# Mutations in a minibinder against DNA polymerase III subunit chi

A loop phenylalanine, together with a tryptophan and a proline, formed a hydrophobic patch at the binding site on DNA polymerase III subunit chi from Pseudomonadota. All structures and binding effects described here were computed rather than measured, and may be mistaken.

Target sequence: MSRVDFYILSQAQSETRLLQACRLAEHAAAQTRRVYVQTASTAEARQLDELLWSFRDGSFLPHEIYAGTAPSHTRVLVLLGDMPAPRSHRQLLINLRDALPEKLEDYEHIAEIVALDPEHKRLARERYKQYRERGCTLESHHL

Starting 91-residue minibinder: MSKRKITKIVLYYKIYDENGKLVEHPRKEFEDDLEEVKELFNELIEPEEIEENFAEFLEEIKEVDEYELEAPAAGEGRRLAMLFLLEKEEQ

The binder met the target mainly through its strands. Its Y12, K14, E68, A81 and L83 surrounded target F60, while its Y12, K14, L22 and H25 lay against target W53. Binder residues 85 to 87 ran past target H73, and binder R27 and E66 formed salt bridges with target E64 and R75, respectively. All mutations were in the binder, and each variant was compared with its parent, the best design at that point.

## E29→L, L86→S and E87→N

Together, E29→L, L86→S and E87→N were predicted to diminish binding. In the parent, E29 grazed target S72, the L86 backbone hydrogen-bonded to target H73, and E87 rested against that histidine. The variant could not be placed reliably, leaving the cause unresolved.

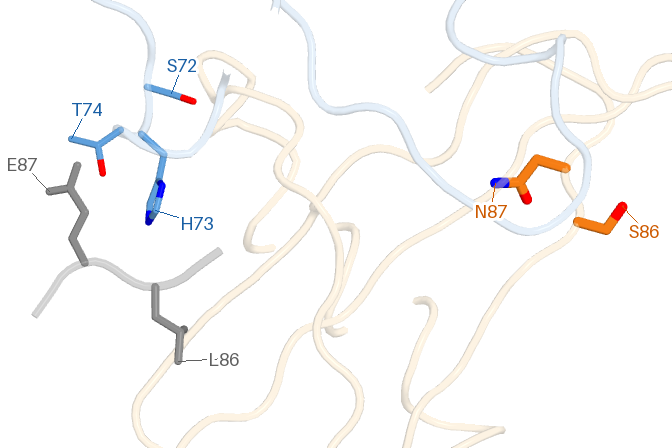
E87→N and L86→S overlaid on the parent's pose near target S72, H73 and T74, with old side chains gray, new ones orange and target residues blue. Throughout, dashed lines are the polar contacts of just the one model drawn; some don't hold up in repeat predictions, and the text doesn't count them.

## K8→G, K14→E and L86→I

Predicted binding fell sharply with K8→G, K14→E and L86→I, and no dependable pose emerged. K8 had hydrogen-bonded to the target backbone at S72, and K14 at W53 and S59. Glutamate cannot normally donate such bonds and glycine tends to destabilize strands, so either may have contributed.

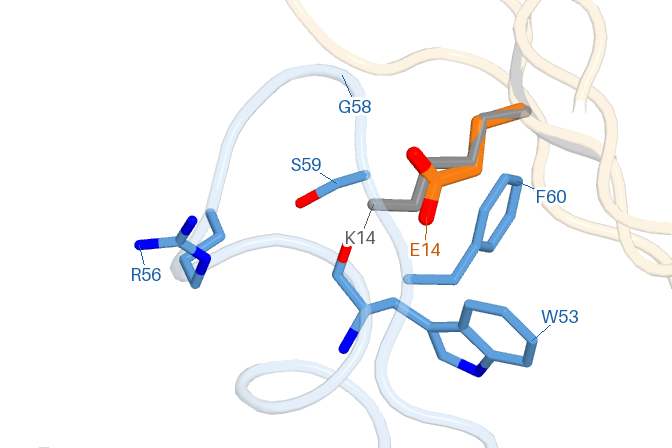
K14→E overlaid on the parent's pose near target W53, S59 and F60.

## V10→T, Y13→E and L85→N

The combination of V10→T, Y13→E and L85→N was predicted to diminish binding greatly. V10 and L85 had packed against target S72 and H73, respectively, while Y13 only brushed target F60. More polar side chains may have weakened this packing or the fold, although the new pose was uncertain.

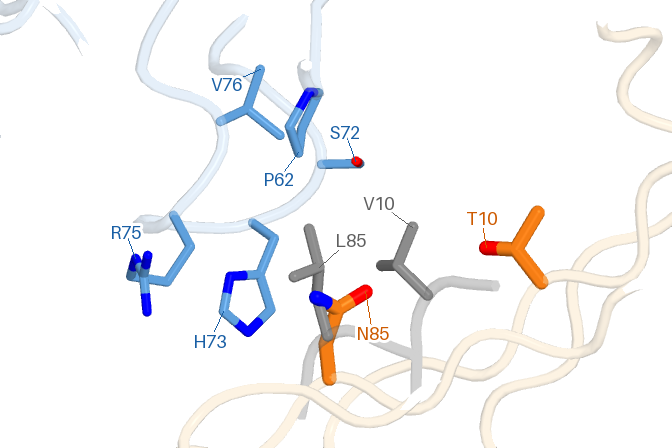
L85→N and V10→T overlaid on the parent's pose near target S72, H73 and R75.

## L86→I

Alone, L86→I left predicted binding essentially unchanged and was not retained. The backbone hydrogen bond to target H73 gave way to a marginal contact. That bond thus appeared dispensable, which pointed to K8→G or K14→E in the earlier loss.

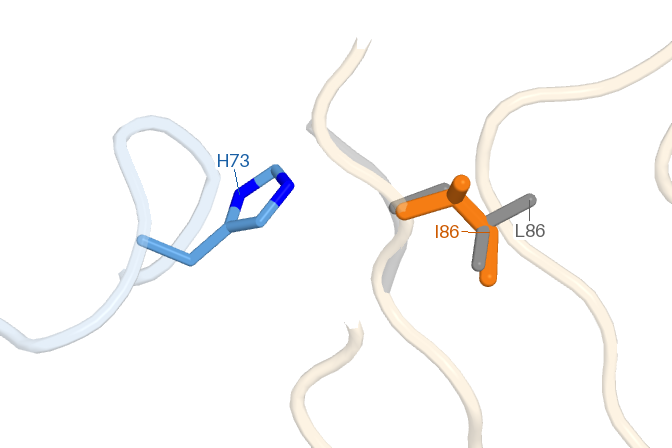
L86→I beside target H73.

## K8→T, Y12→D and A81→I

Binding was predicted to diminish with K8→T, Y12→D and A81→I. Y12 had covered target W53, F60 and P62 and hydrogen-bonded to target E64; K8 and A81 had contacted target S72 and F60, respectively. Aspartate would plausibly suit neither the hydrophobic patch nor its acidic neighbour, but no reliable pose supported this reading.

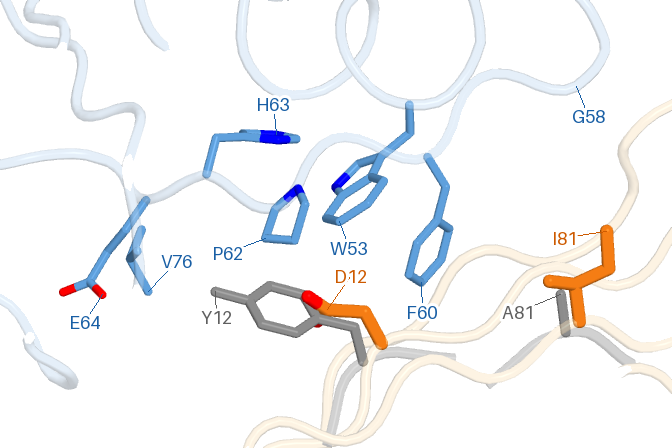
Y12→D and A81→I near target W53, F60, P62 and E64.

## I45→M

The loop mutation I45→M made little difference to predicted binding and was set aside. Neither side chain contacted the target consistently. Hydrogen bonds from binder Y16 to target G58 and binder H25 to target W53 disappeared without evident cost.

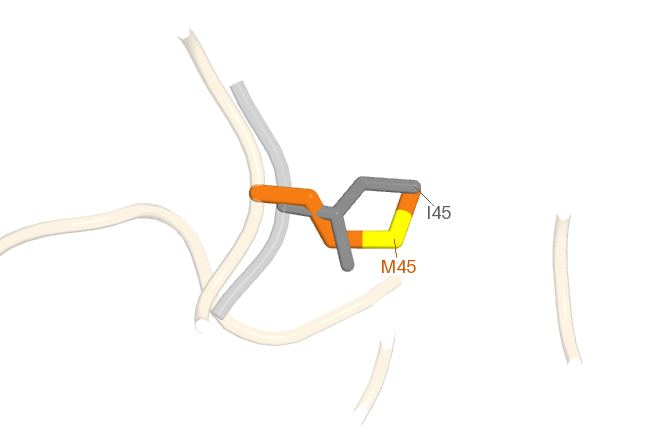
I45→M, with no target residue close enough to draw.

## E60→K

Computed binding held steady with E60→K, and the parent was kept. This position in the binder's second helix had no persistent target contact with either charge, probably explaining the tolerance.

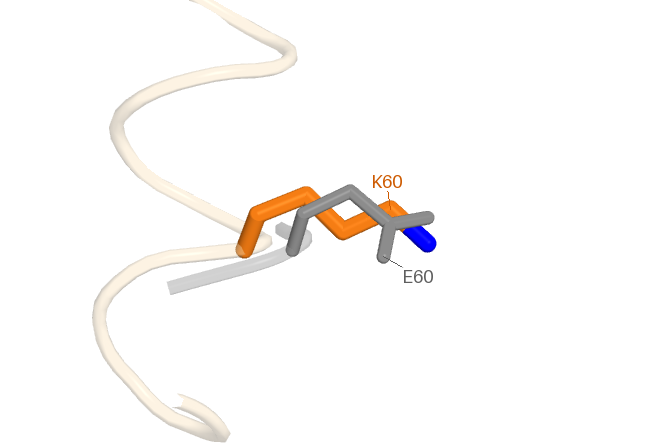
E60→K, with no target residue within drawing range.

## Y12→Q, H25→P and L83→I

A large predicted loss of binding followed Y12→Q, H25→P and L83→I. Y12 and L83 had both covered target F60 and P62, while H25 had packed against and hydrogen-bonded to target E50 and W53. The variant had no trustworthy pose, but it lacked two contacting rings, and proline may have distorted the second strand.

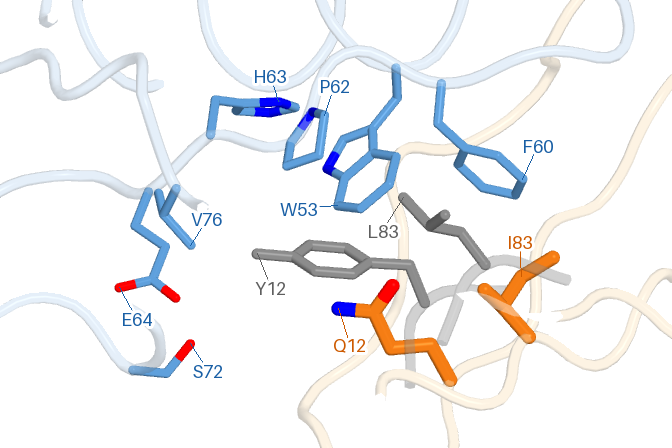
Y12→Q and L83→I overlaid on the parent's pose near target W53, F60 and P62.

## E87→D

E87→D was predicted neither to boost nor to diminish binding appreciably, and was not adopted. The shorter acid stayed against target H73 and added a hydrogen bond to it. Any benefit may have been offset as binder K14 lost its packing with target W53 and binder Y16 its bond to target G58.

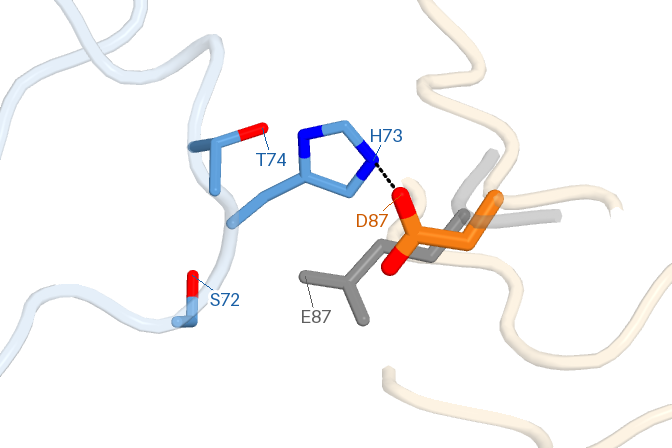
E87→D near target S72, H73 and T74.

## Y12→Q, K62→G and L83→I

Combining Y12→Q, K62→G and L83→I diminished predicted binding and left the pose uncertain. K62, in the binder's second helix, had made no lasting target contact. The recurrence of a loss with Y12→Q and L83→I suggested poorer coverage of target F60 and P62, though glycine could also have loosened the helix.

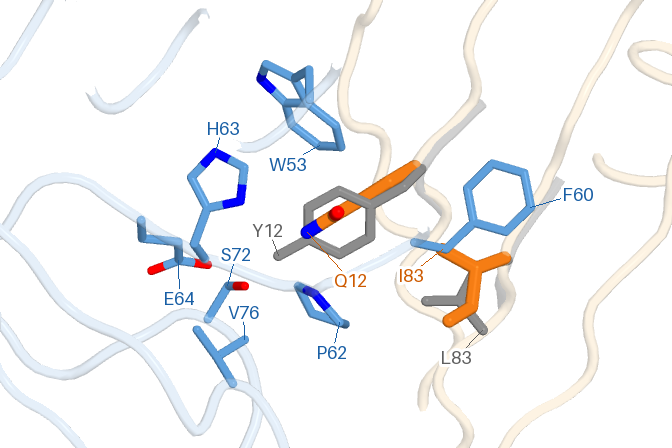
Y12→Q and L83→I near target W53, F60 and P62.

## Y16→F, L22→F and L85→E

The variant carrying Y16→F, L22→F and L85→E was expected to bind less well. It lacked the Y16 hydroxyl, the likely hydrogen-bond donor to target G58, and had more bulk where L22 had met target W53 and S54. It also placed a charge where L85 had touched target H73. These effects could not be separated, and the pose was unreliable.

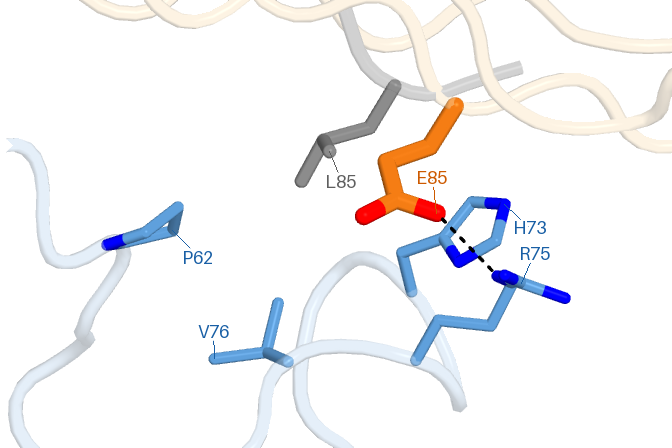
L85→E near target P62, H73, R75 and V76.

## E70→N, L83→V and L85→H

Modelled binding diminished steeply with E70→N, L83→V and L85→H. E70 had only skimmed target G58, whereas the two fourth-strand leucines had covered target F60, P62 and H73. A shorter valine and a more polar histidine might cover that surface poorly, although no convincing pose was obtained.

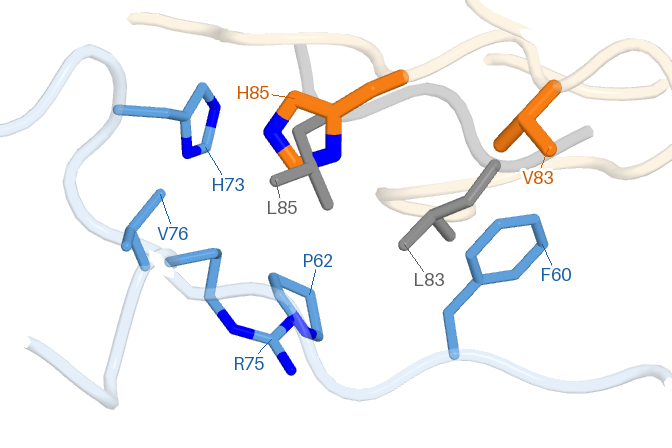
L85→H and L83→V overlaid on the parent's pose near target F60, P62 and H73.

## L85→V

With L85→V, predicted binding stayed about level, so the parent remained. Valine packed against target H73 and R75. Binder Y12 switched its hydrogen bond from target E64 to H73, and binder V10 lost its packing with target S72, among other shifts. A smaller nonpolar residue apparently sufficed here.

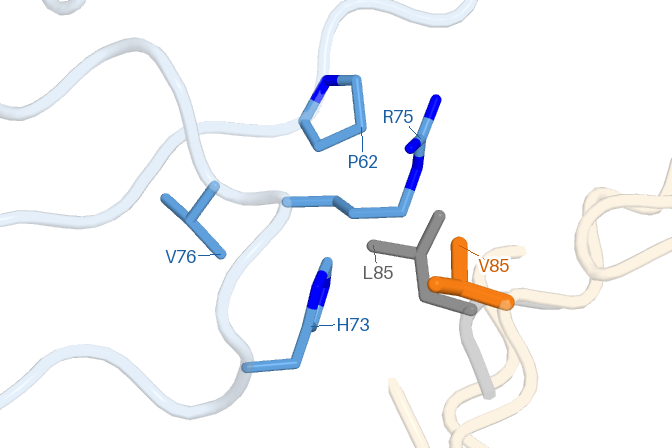
L85→V near target P62, H73, R75 and V76.

## K14→F, Y16→N and E70→K

K14→F, Y16→N and E70→K were jointly predicted to diminish binding. In the parent, K14 and Y16 bonded to the target backbone at W53, S59 and G58, with E70 at the margin. The new pose was unresolved, but phenylalanine, like the earlier glutamate, would lack lysine's ability to donate those bonds from position 14.

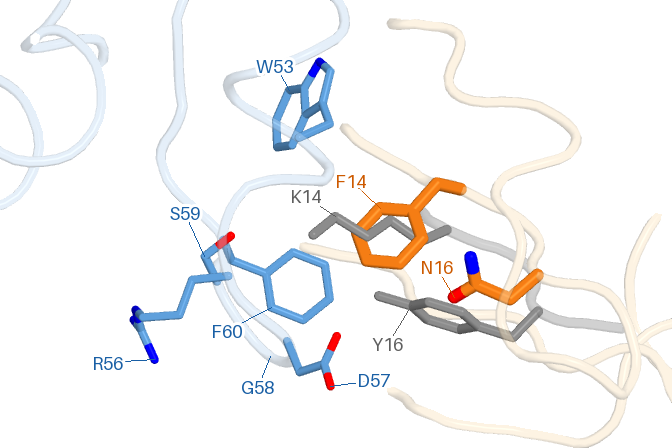
K14→F and Y16→N near target W53, G58, S59 and F60.

## Y12→F, E29→V and E68→Q

Together, Y12→F, E29→V and E68→Q were predicted to boost binding, and this variant became the parent. F12 gave up the hydrogen bond to target E64 but stayed on target W53, F60 and P62 and also reached V76. V29 still grazed target S72, and Q68 still lay against target F60. Binder R27 gained packing with target E64, while binder Y16 lost its bond to target G58. A less polar ring or the removal of two negative charges may have helped; no mutation was tested alone.

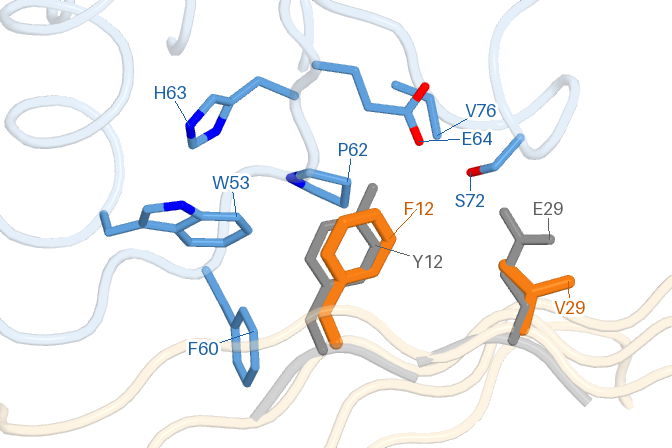
Y12→F and E29→V near target W53, F60, P62, E64, S72 and V76.

## P26→D

P26→D boosted predicted binding greatly and was carried forward. Proline had made no steady target contact, and aspartate only brushed target W53, while the bond from binder Y16 to target G58 returned. These contacts did not explain so large a gain. One possibility was that replacing proline relaxed the second strand between binder H25 and R27, both interface residues.

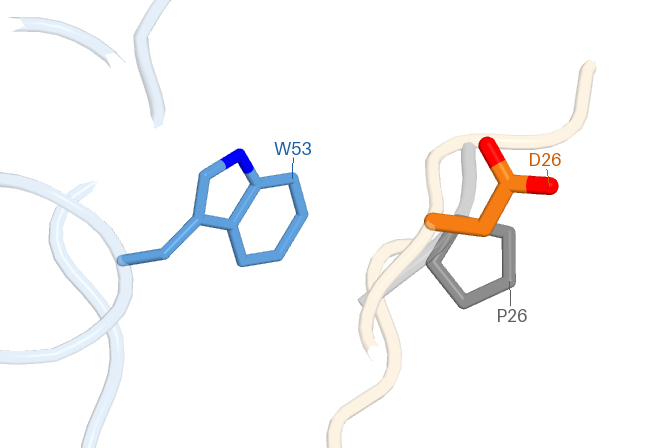
P26→D beside target W53.

## E70→R, M82→L and E87→D

Relative to the new parent, E70→R, M82→L and E87→D were predicted to diminish binding severely. Binder positions 70 and 82 kept their faint contacts with target G58 and F60, and D87 gained a hydrogen bond to target H73. Binder Y16 lost its bond to target G58, but that had been tolerated before, so the contacts offered no clear explanation. Since E87→D had been neutral in the earlier parent, the other two mutations were likelier causes.

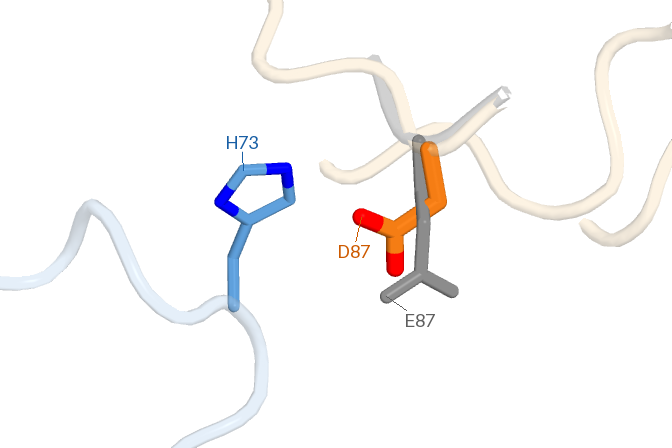
E87→D beside target H73.

## A81→S

No appreciable change in binding was predicted for A81→S, which was not kept. Serine rested against target F60 as alanine had, suggesting that either small side chain fitted.

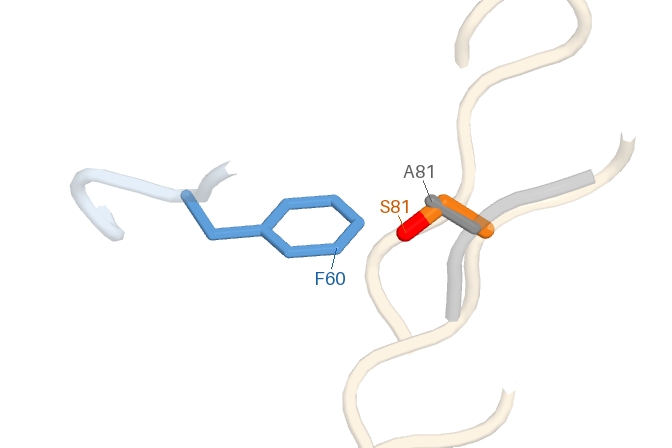
A81→S beside target F60.

## The final design

The best design carried Y12→F, P26→D, E29→V and E68→Q and was predicted to bind far better than the starting design. In its confidently modelled interface, F12 packed against target W53, F60 and P62, and K14 made an additional hydrogen bond to the backbone of target R56.

Final sequence: MSKRKITKIVLFYKIYDENGKLVEHDRKVFEDDLEEVKELFNELIEPEEIEENFAEFLEEIKEVDEYQLEAPAAGEGRRLAMLFLLEKEEQ

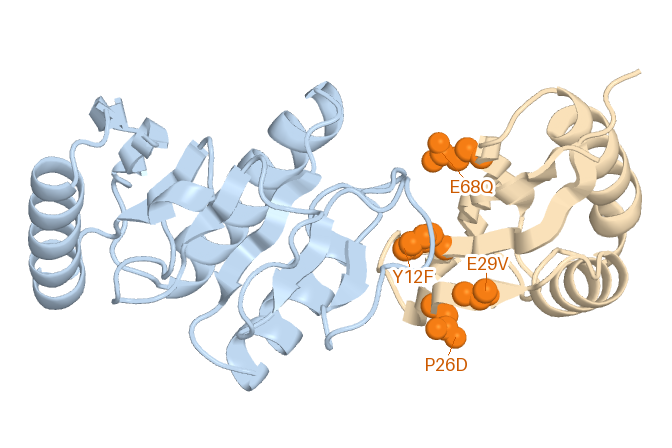
The final complex, with the target pale blue, the binder pale orange and side chains that differ from the start as orange spheres.

## What the target wanted from a binder

The predictions favored nonpolar coverage of target W53, F60 and P62, supplied by an aromatic ring at binder position 12, leucines at 22 and 83 and a small residue at 81. Leucine or valine at binder position 85 suited target H73 and R75. Around this core, the favored design kept K14 as a donor to the target backbone, H25 against target E50 and W53, and R27 and E66 paired with target E64 and R75. The clearest single gain came from aspartate in place of proline at binder position 26, which hardly touched the target.

The predictions disfavored variants with aspartate or glutamine at binder position 12, replacements for K14, proline at 25, β-branched residues at 83, polar residues at 85 or replacements for E70. Each occurred only alongside other mutations, so the case for avoiding any one of them remained an inference.